Mutating an antibody Fv against the milA carrier domain

The starting design is an antibody Fv that sits mainly on the loops of the carrier domain of milA, a highly reducing polyketide synthase from Cordyceps militaris.

Target: DMIFRAFQTVLQKLLRLPADQPVPAEVQILDLGVDSLVAVKMRQWFLKELQVNMPVMKLIGGATVSQVVWSVVHQI

Starting design: VH: QVQLVQSGAEVKKPGSSVKVSCKASGGDYHYIVFSWVRQAPGQGLEYLGYIDAYSGDTNYNEKFKGRVTITADKSTSTAYMELSSLRSEDTAVYYCARSYMVRGRPKLSLYVWGQGTMVTVSS VL: DVVMTQSPLSLPVTLGQPASISCRSSQSLLDSNGYNYLNWFQQRPGQSPRRLIYKAFVRSSGVPDRFSGSGSGTDFTLKISRVEAEDVGVYYCMQSLELPLTFGQGTKLEIK

Computed backbone of the complex, before any changes:
Amino acid sequence: DMIFRAFQTVLQKLLRLPADQPVPAEVQILDLGVDSLVAVKMRQWFLKELQVNMPVMKLIGGATVSQVVWSVVHQI
Amino acid sequence: QVQLVQSGAEVKKPGSSVKVSCKASGGDYHYIVFSWVRQAPGQGLEYLGYIDAYSGDTNYNEKFKGRVTITADKSTSTAYMELSSLRSEDTAVYYCARSYMVRGRPKLSLYVWGQGTMVTVSS
Amino acid sequence: DVVMTQSPLSLPVTLGQPASISCRSSQSLLDSNGYNYLNWFQQRPGQSPRRLIYKAFVRSSGVPDRFSGSGSGTDFTLKISRVEAEDVGVYYCMQSLELPLTFGQGTKLEIK
């Protein structure tokens, strides 16, 4: 829950999504317009803030928001 | 899961208008684009236009400009497509489909589709 | 408008065998971001279209991995590694780089 909200905030900032719009848990991240540059920034965020290695290919390979959060939860 | 539920089948006479609705349910997503696509019997898919439900911005296929009007009601999460001056060649199944809006340009992924609305134009 | 041309238009296939559908666009679908805005849809008999693949190769959530997309620029391919009975239907490519959105003519996949 806390990890989901933190990831949603990062996605909103990096993708310039409306601040008042929630990011759906079921959305494939690539549908929101993540490119390789944004994915690298997300990986850095995961490593720095959560101490989690998040492969770029997972982020651009069709993973949903909930799948990424689930992966993080299981690494902690 | 998001679902798009469209209004029921319609039979219309040439020269009249039809208005098809498309209601989104199963979510509270506010940065969405509704697109309209039609399919004549035994034929392929043809884009009509879109509306960004948040901003009200629209785009219409030039082929239909002047006959197609697309609107949305944020309070009911419903988009509408109205086609005027109907002709027999407008007989088709009309689909709504949804995409996420990324700031700047819509990304028209059409990731979920409504069930379709048959519109028959006959005299 | 970007013209999308599919081949073949009719594709009879034996169950368990692979299938391949080609889509060609009249102009490049490669954007400056490095993505090809080419989408594949499946329309089963009597149903609305369902997105299978977007950005040329990314499977939509819930689409079996026997479906794969490839290609870049103007030439794209949808492959089904082992055709199943539920795969019967018409397949469409669609470009989403420019408006209006434009679709290929469709490929009708039939068993035998």
């Amino acid at each position: 829950d806390m990890i989901f909200r933190a990831f949603q905030t990062v996605l909103q900032k990096l993708l310039r999504l409306p601040a008042d719009q929630p990011v759906p848990a079921e959305v494939q991240i690539l549908d929101l317009g993540v490119d390789s540059l944004v994915a690298v920034k997300m990986r850095q965020w995961f490593l720095k803030e959560l101490q989690v290695n998040m492969p770029v290919m997972k982020l651009i390979g069709g993973a949903t928001v909930s799948q990424v959060v689930w992966s993080v939860v299981h690494q902690i | 899961q998001v679902q798009l539920v469209q209004s029921g089948a319609e039979v219309k006479k040439p020269g009249s208008s039809v208005k098809v609705s498309c209601k989104a349910s199963g979510g509270d997503y506010h940065y969405i684009v509704f697109s309209w696509v039609r399919q004549a019997p035994g034929q392929g898919l043809e884009y009509l236009g879109y509306i960004d439900a948040y901003s009200g911005d629209t785009n219409y296929n030039e082929k239909f400009k002047g006959r197609v009007t697309i609107t949305a009601d944020k309070s009911t999460s419903t988009a509408y497509m109205e086609l005027s001056s109907l002709r027999s060649e407008d007989t088709a199944v009309y689909y709504c489909a949804r995409s996420y809006m990324v700031r700047g340009r819509p990304k028209l992924s059409l990731y979920v589709w409504g069930q379709g609305t048959m519109v028959t134009v006959s005299s | 408008d970007v013209v999308m041309t599919q081949s073949p238009l009719s594709l009879p296939v034996t169950l368990g065998q692979p299938a391949s559908i080609s889509c060609r666009s009249s102009q490049s679908l490669l954007d400056s971001n490095g993505y090809n805005y080419l989408n594949w849809f499946q329309q089963r008999p009597g149903q609305s279209p369902r997105r299978l693949i977007y950005k040329a190769f990314v499977r939509s959530s819930g689409v079996p991995d026997r479906f794969s997309g490839s290609g870049s620029g103007t030439d794209f391919t949808l492959k089904i590694s082992r055709v199943e009975a539920e795969d019967v239907g018409v397949y469409y490519c669609m470009q989403s780089l420019e408006l209006p959105l434009t679709f290929g003519q469709g490929t009708k996949l039939e068993i035998k």

All structures and binding effects here are model predictions, not experimental findings. Numbering runs sequentially along each chain, without an antibody scheme. Binder residues are marked VH or VL, and unmarked residues are the target's.

VH Y29, H30 and Y31 lie along the target loop carrying P18, Q21 and P24. CDR-H3 meets V27, D31 and L32, while VL gathers around Q28 and L30. Target D31 forms a salt bridge with VL R51 and a hydrogen bond with VH S109. Each step mutates the incumbent, the best design so far.

1. VH V102K + VL S60M replaces a valine resting on L32 and a serine grazing Q28. With this pair, the binder is predicted to hold the target far more loosely, and no reliable pose emerges. A charge beside L32 may be costly, but neither mutation is tested alone. The start remains the incumbent.

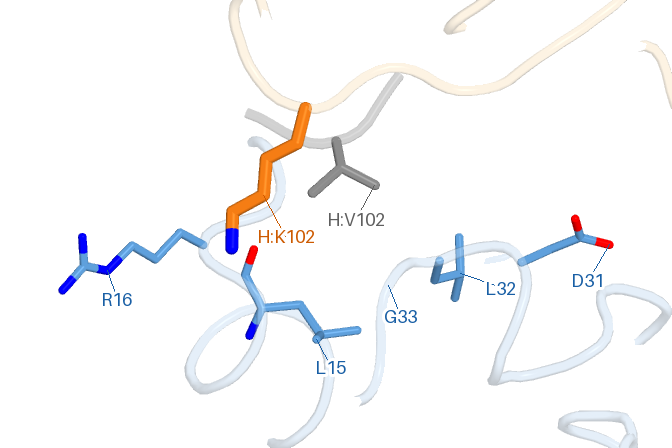
VH V102K laid onto the earlier pose, with the old side chain gray, the new one orange, and target residues including L32 and G33 blue. Dashes in these pictures mark polar contacts in a single prediction; the text counts only contacts that most of the models share.

2. VH Y100E changes the CDR-H3 tyrosine lying against V27, D31 and L32. Once it is introduced, the modelled Fv becomes a far weaker binder, with uncertain placement. Glutamate probably sacrifices the ring's packing while repelling D31.

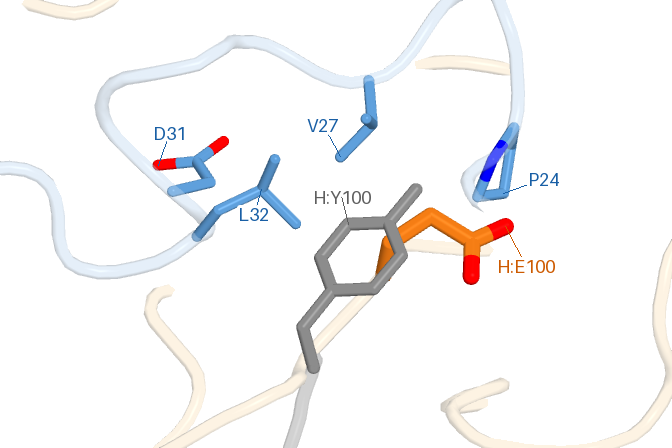
VH Y100E with target V27, D31 and L32.

3. VH Y100V puts a small, branched hydrophobe in place of the same ring. With it in the sequence, predicted affinity is lower. The pose is again unresolved, but valine is plausibly too short to span the patch.

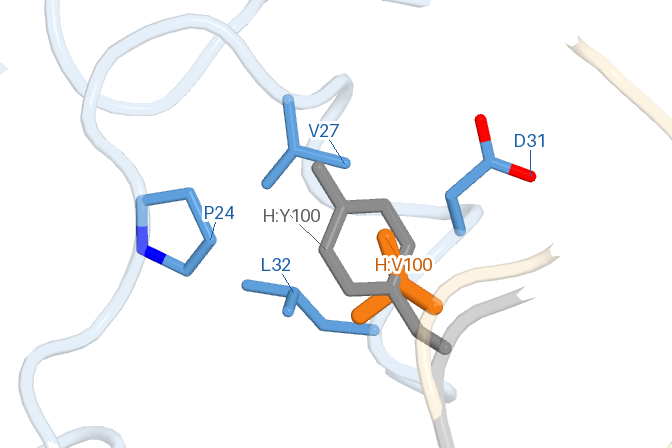
VH Y100V beside target V27, D31 and L32.

4. VH Y100L offers that patch a longer aliphatic side chain. This variant is expected to bind far more loosely and cannot be placed with confidence. Hydrophobicity alone seems insufficient, suggesting a need for a broad, flat ring. The tyrosine stays.

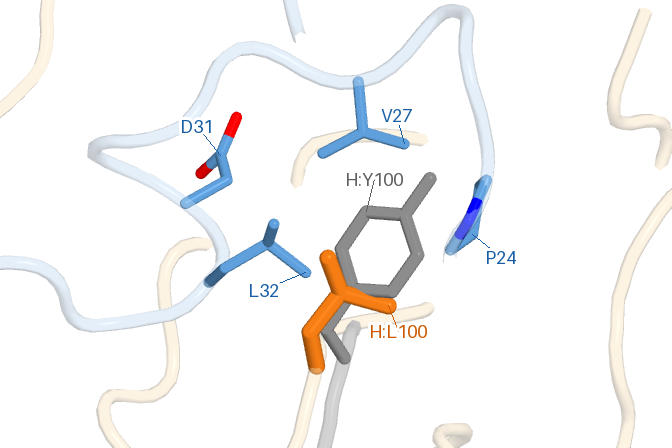
VH Y100L near target V27, D31 and L32.

5. VH K107N + VL Y35F changes a CDR-H3 lysine with no lasting contact and a CDR-L1 tyrosine touching D35. Once both are introduced, the Fv becomes a tighter predicted binder and the new incumbent. VH N107 hydrogen-bonds to the D31 backbone, and VL F35 reaches L30 as well as D35. VL Y54 gains a hydrogen bond to D31, while VL K55 loses one to the L30 backbone. The less polar ring may suit L30, though credit cannot be divided between the mutations.

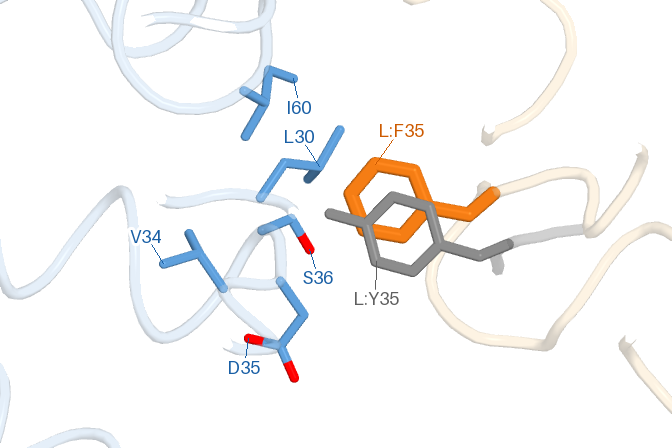
VL Y35F with target L30, V34 and D35.

6. VH R105Y alters a CDR-H3 arginine that has no regular target partner. With tyrosine there, computed affinity is about unchanged. The ring finds no partner either, which likely explains the indifference, although VH Y29 now touches Q21. The incumbent stands.

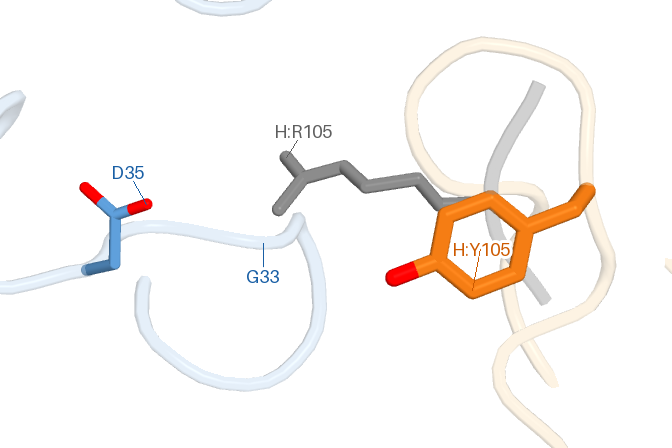
VH R105Y with target G33 and D35.

7. VH H30L + VL S61Y replaces a histidine leaning on Q21 and a serine whose backbone hydrogen-bonds to Q28. The variant is predicted to bind much like the incumbent and is not kept. VH L30 meets Q21 through packing and a backbone hydrogen bond, while VL Y61 retains the Q28 bond and adds packing against Q28 and T64. Backbone bonding may make both sites tolerant.

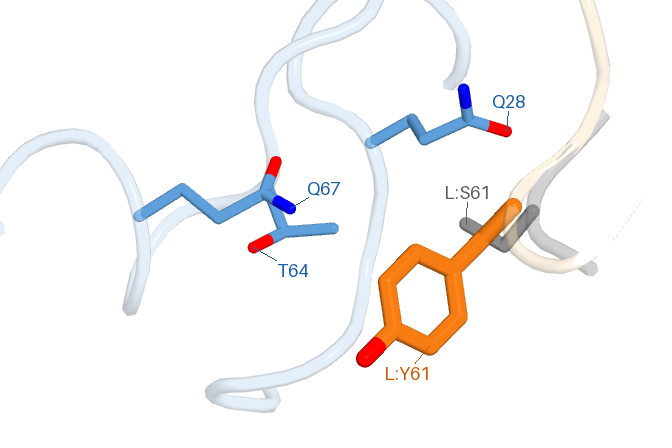
VL S61Y with target Q28, T64 and Q67.

8. VH N107S shortens the residue bonded to the D31 backbone. Once it is introduced, the modelled binder is neither appreciably tighter nor weaker. Serine makes no persistent contact, and VH Y29 picks up Q21. The lost bond appears dispensable, but the incumbent keeps asparagine.

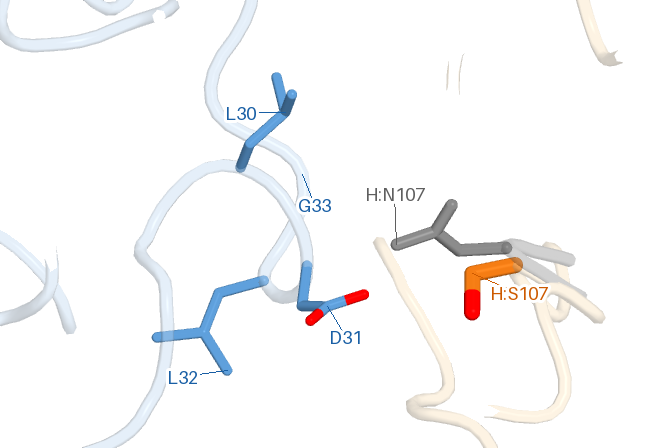
VH N107S beside target L30 through G33.

9. VL F35H changes the ring covering L30 and D35. With histidine in the sequence, expected affinity is lower. It only brushes L30, V34 and D35, and a new hydrogen bond from VH H30 to Q21 does not compensate. A smaller, more polar ring probably covers the leucine poorly, so phenylalanine stays.

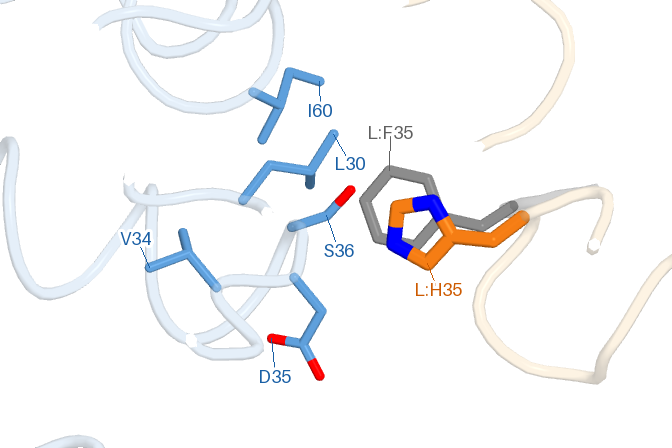
VL F35H near target L30, V34 and D35.

10. VH N107Y + VL V58S replaces the asparagine bonded to D31 and a CDR-L2 valine against L30. This binder is predicted to grip far more loosely, lacks a trustworthy pose and is dropped. Tyrosine may crowd the interface, or serine may uncover L30; the step cannot separate these explanations.

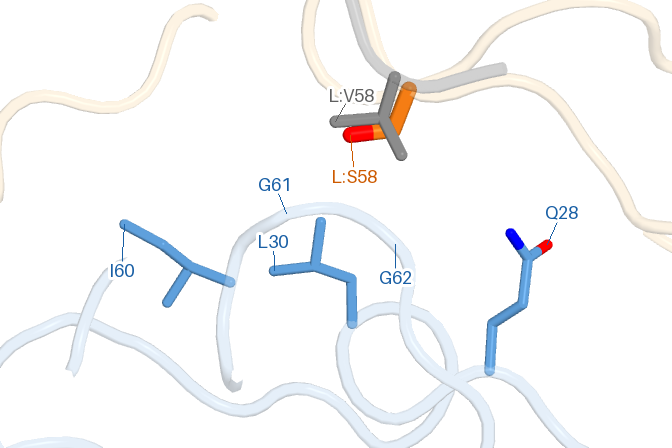
VL V58S with target Q28, L30 and I60.

11. VH Y100W enlarges the ring on V27, D31 and L32. Once it is introduced, the Fv is computed to be about as tight a binder as before. Tryptophan keeps those contacts and adds P24, VH R103 gains a salt bridge with D35, and VL Y54 loses its hydrogen bond to D31. This supports the inferred need for an aromatic face. Tyrosine is retained.

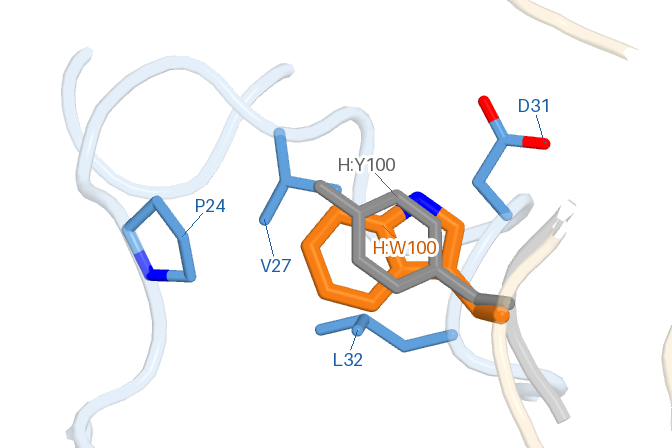
VH Y100W with target P24, V27, D31 and L32.

12. VH I32V trims a CDR-H1 residue that makes no sustained target contact. With it in the sequence, predicted affinity is higher, and this becomes the incumbent. Valine also stays off the target, but VH Y29 gains packing against Q21, P22 and V23, while VL Y54 loses its D31 hydrogen bond. The effect is probably indirect, with the smaller side chain letting CDR-H1 settle differently.

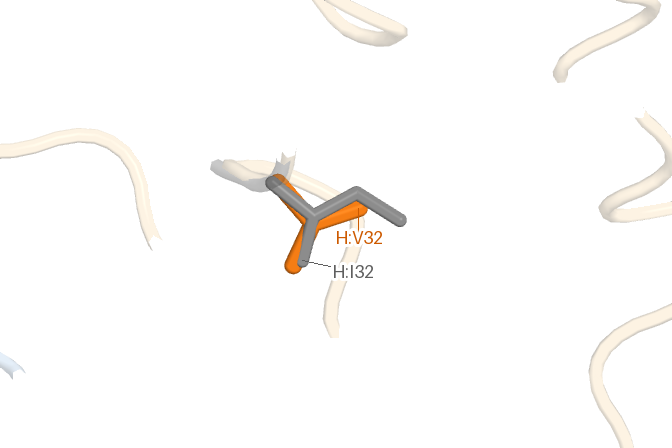
VH I32V, with no target residue near enough to draw.

13. VH V102T swaps a methyl for a hydroxyl on the valine now touching L32 and G33. The variant is predicted to bind more tightly and takes over as incumbent. Threonine keeps the branched shape and the same partners, so the contacts do not explain the gain.

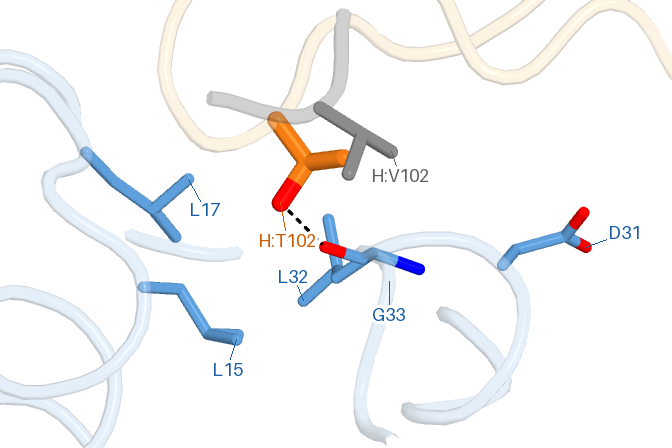
VH V102T among target L15, L32 and G33.

14. VH H30G removes the side chain from a residue that lies against Q21 and bonds to it through its backbone. Once glycine is introduced, the modelled binder becomes weaker, so histidine stays. The backbone bond survives, but the packing goes. Elsewhere, VH Q1 gains contact with E26 and VH Y31 with Q21 and P22, while VH T102 leaves G33 and VL R51 loses its Q28 hydrogen bond. Lost packing and a floppier loop are plausible causes.

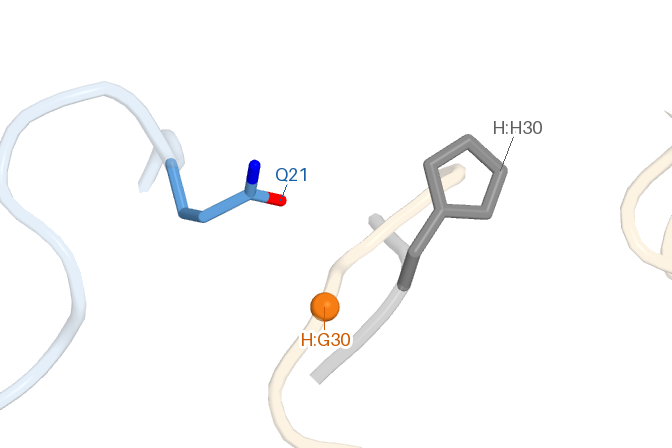
VH H30G beside target Q21.

15. VH Y111A removes a CDR-H3 ring that only skims D31. With alanine there, predicted affinity is essentially unchanged, and the incumbent stands. Alanine skims D31 too, suggesting that the ring adds little to the interface.

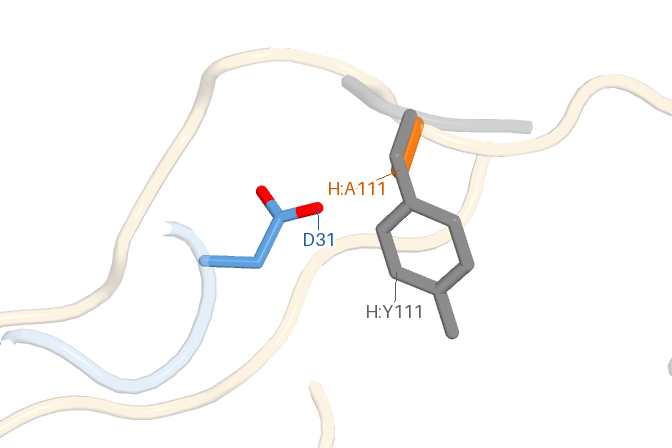
VH Y111A with target D31.

The best design is that of step 13, carrying VH I32V + V102T + K107N and VL Y35F. It is predicted to bind far better than the start, with moderate confidence in the modelled interface.

Final design: VH: QVQLVQSGAEVKKPGSSVKVSCKASGGDYHYVVFSWVRQAPGQGLEYLGYIDAYSGDTNYNEKFKGRVTITADKSTSTAYMELSSLRSEDTAVYYCARSYMTRGRPNLSLYVWGQGTMVTVSS VL: DVVMTQSPLSLPVTLGQPASISCRSSQSLLDSNGFNYLNWFQQRPGQSPRRLIYKAFVRSSGVPDRFSGSGSGTDFTLKISRVEAEDVGVYYCMQSLELPLTFGQGTKLEIK

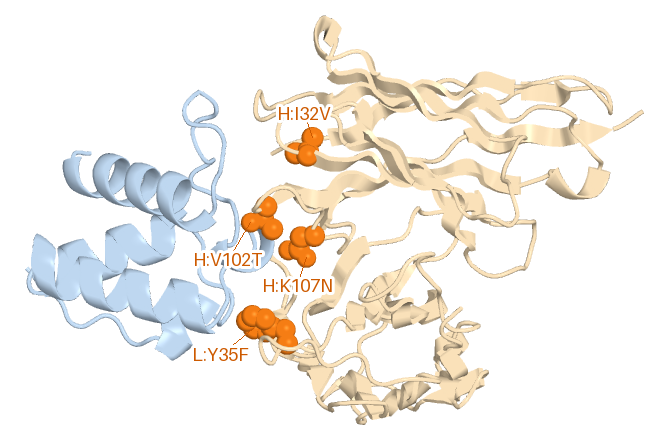
The final complex, with the target pale blue, the binder pale orange and side chains differing from the start as orange spheres.

The predictions favor a binder that surrounds target Q28 and D31 with polar partners, including VL R51 and VH S109, and covers the neighboring leucines. That means tyrosine or tryptophan at VH 100 over V27 and L32, and nonpolar cover for L30 from VL F35 and probably VL V58. They also favor threonine at VH 102, valine at VH 32, and a side chain at VH 30 that can rest on Q21. Asparagine or serine serves at VH 107, and VH 105 and 111 tolerate the replacements tried. They disfavor glutamate, valine or leucine at VH 100, histidine at VL 35 and glycine at VH 30, as well as the pairs VH V102K + VL S60M and VH N107Y + VL V58S.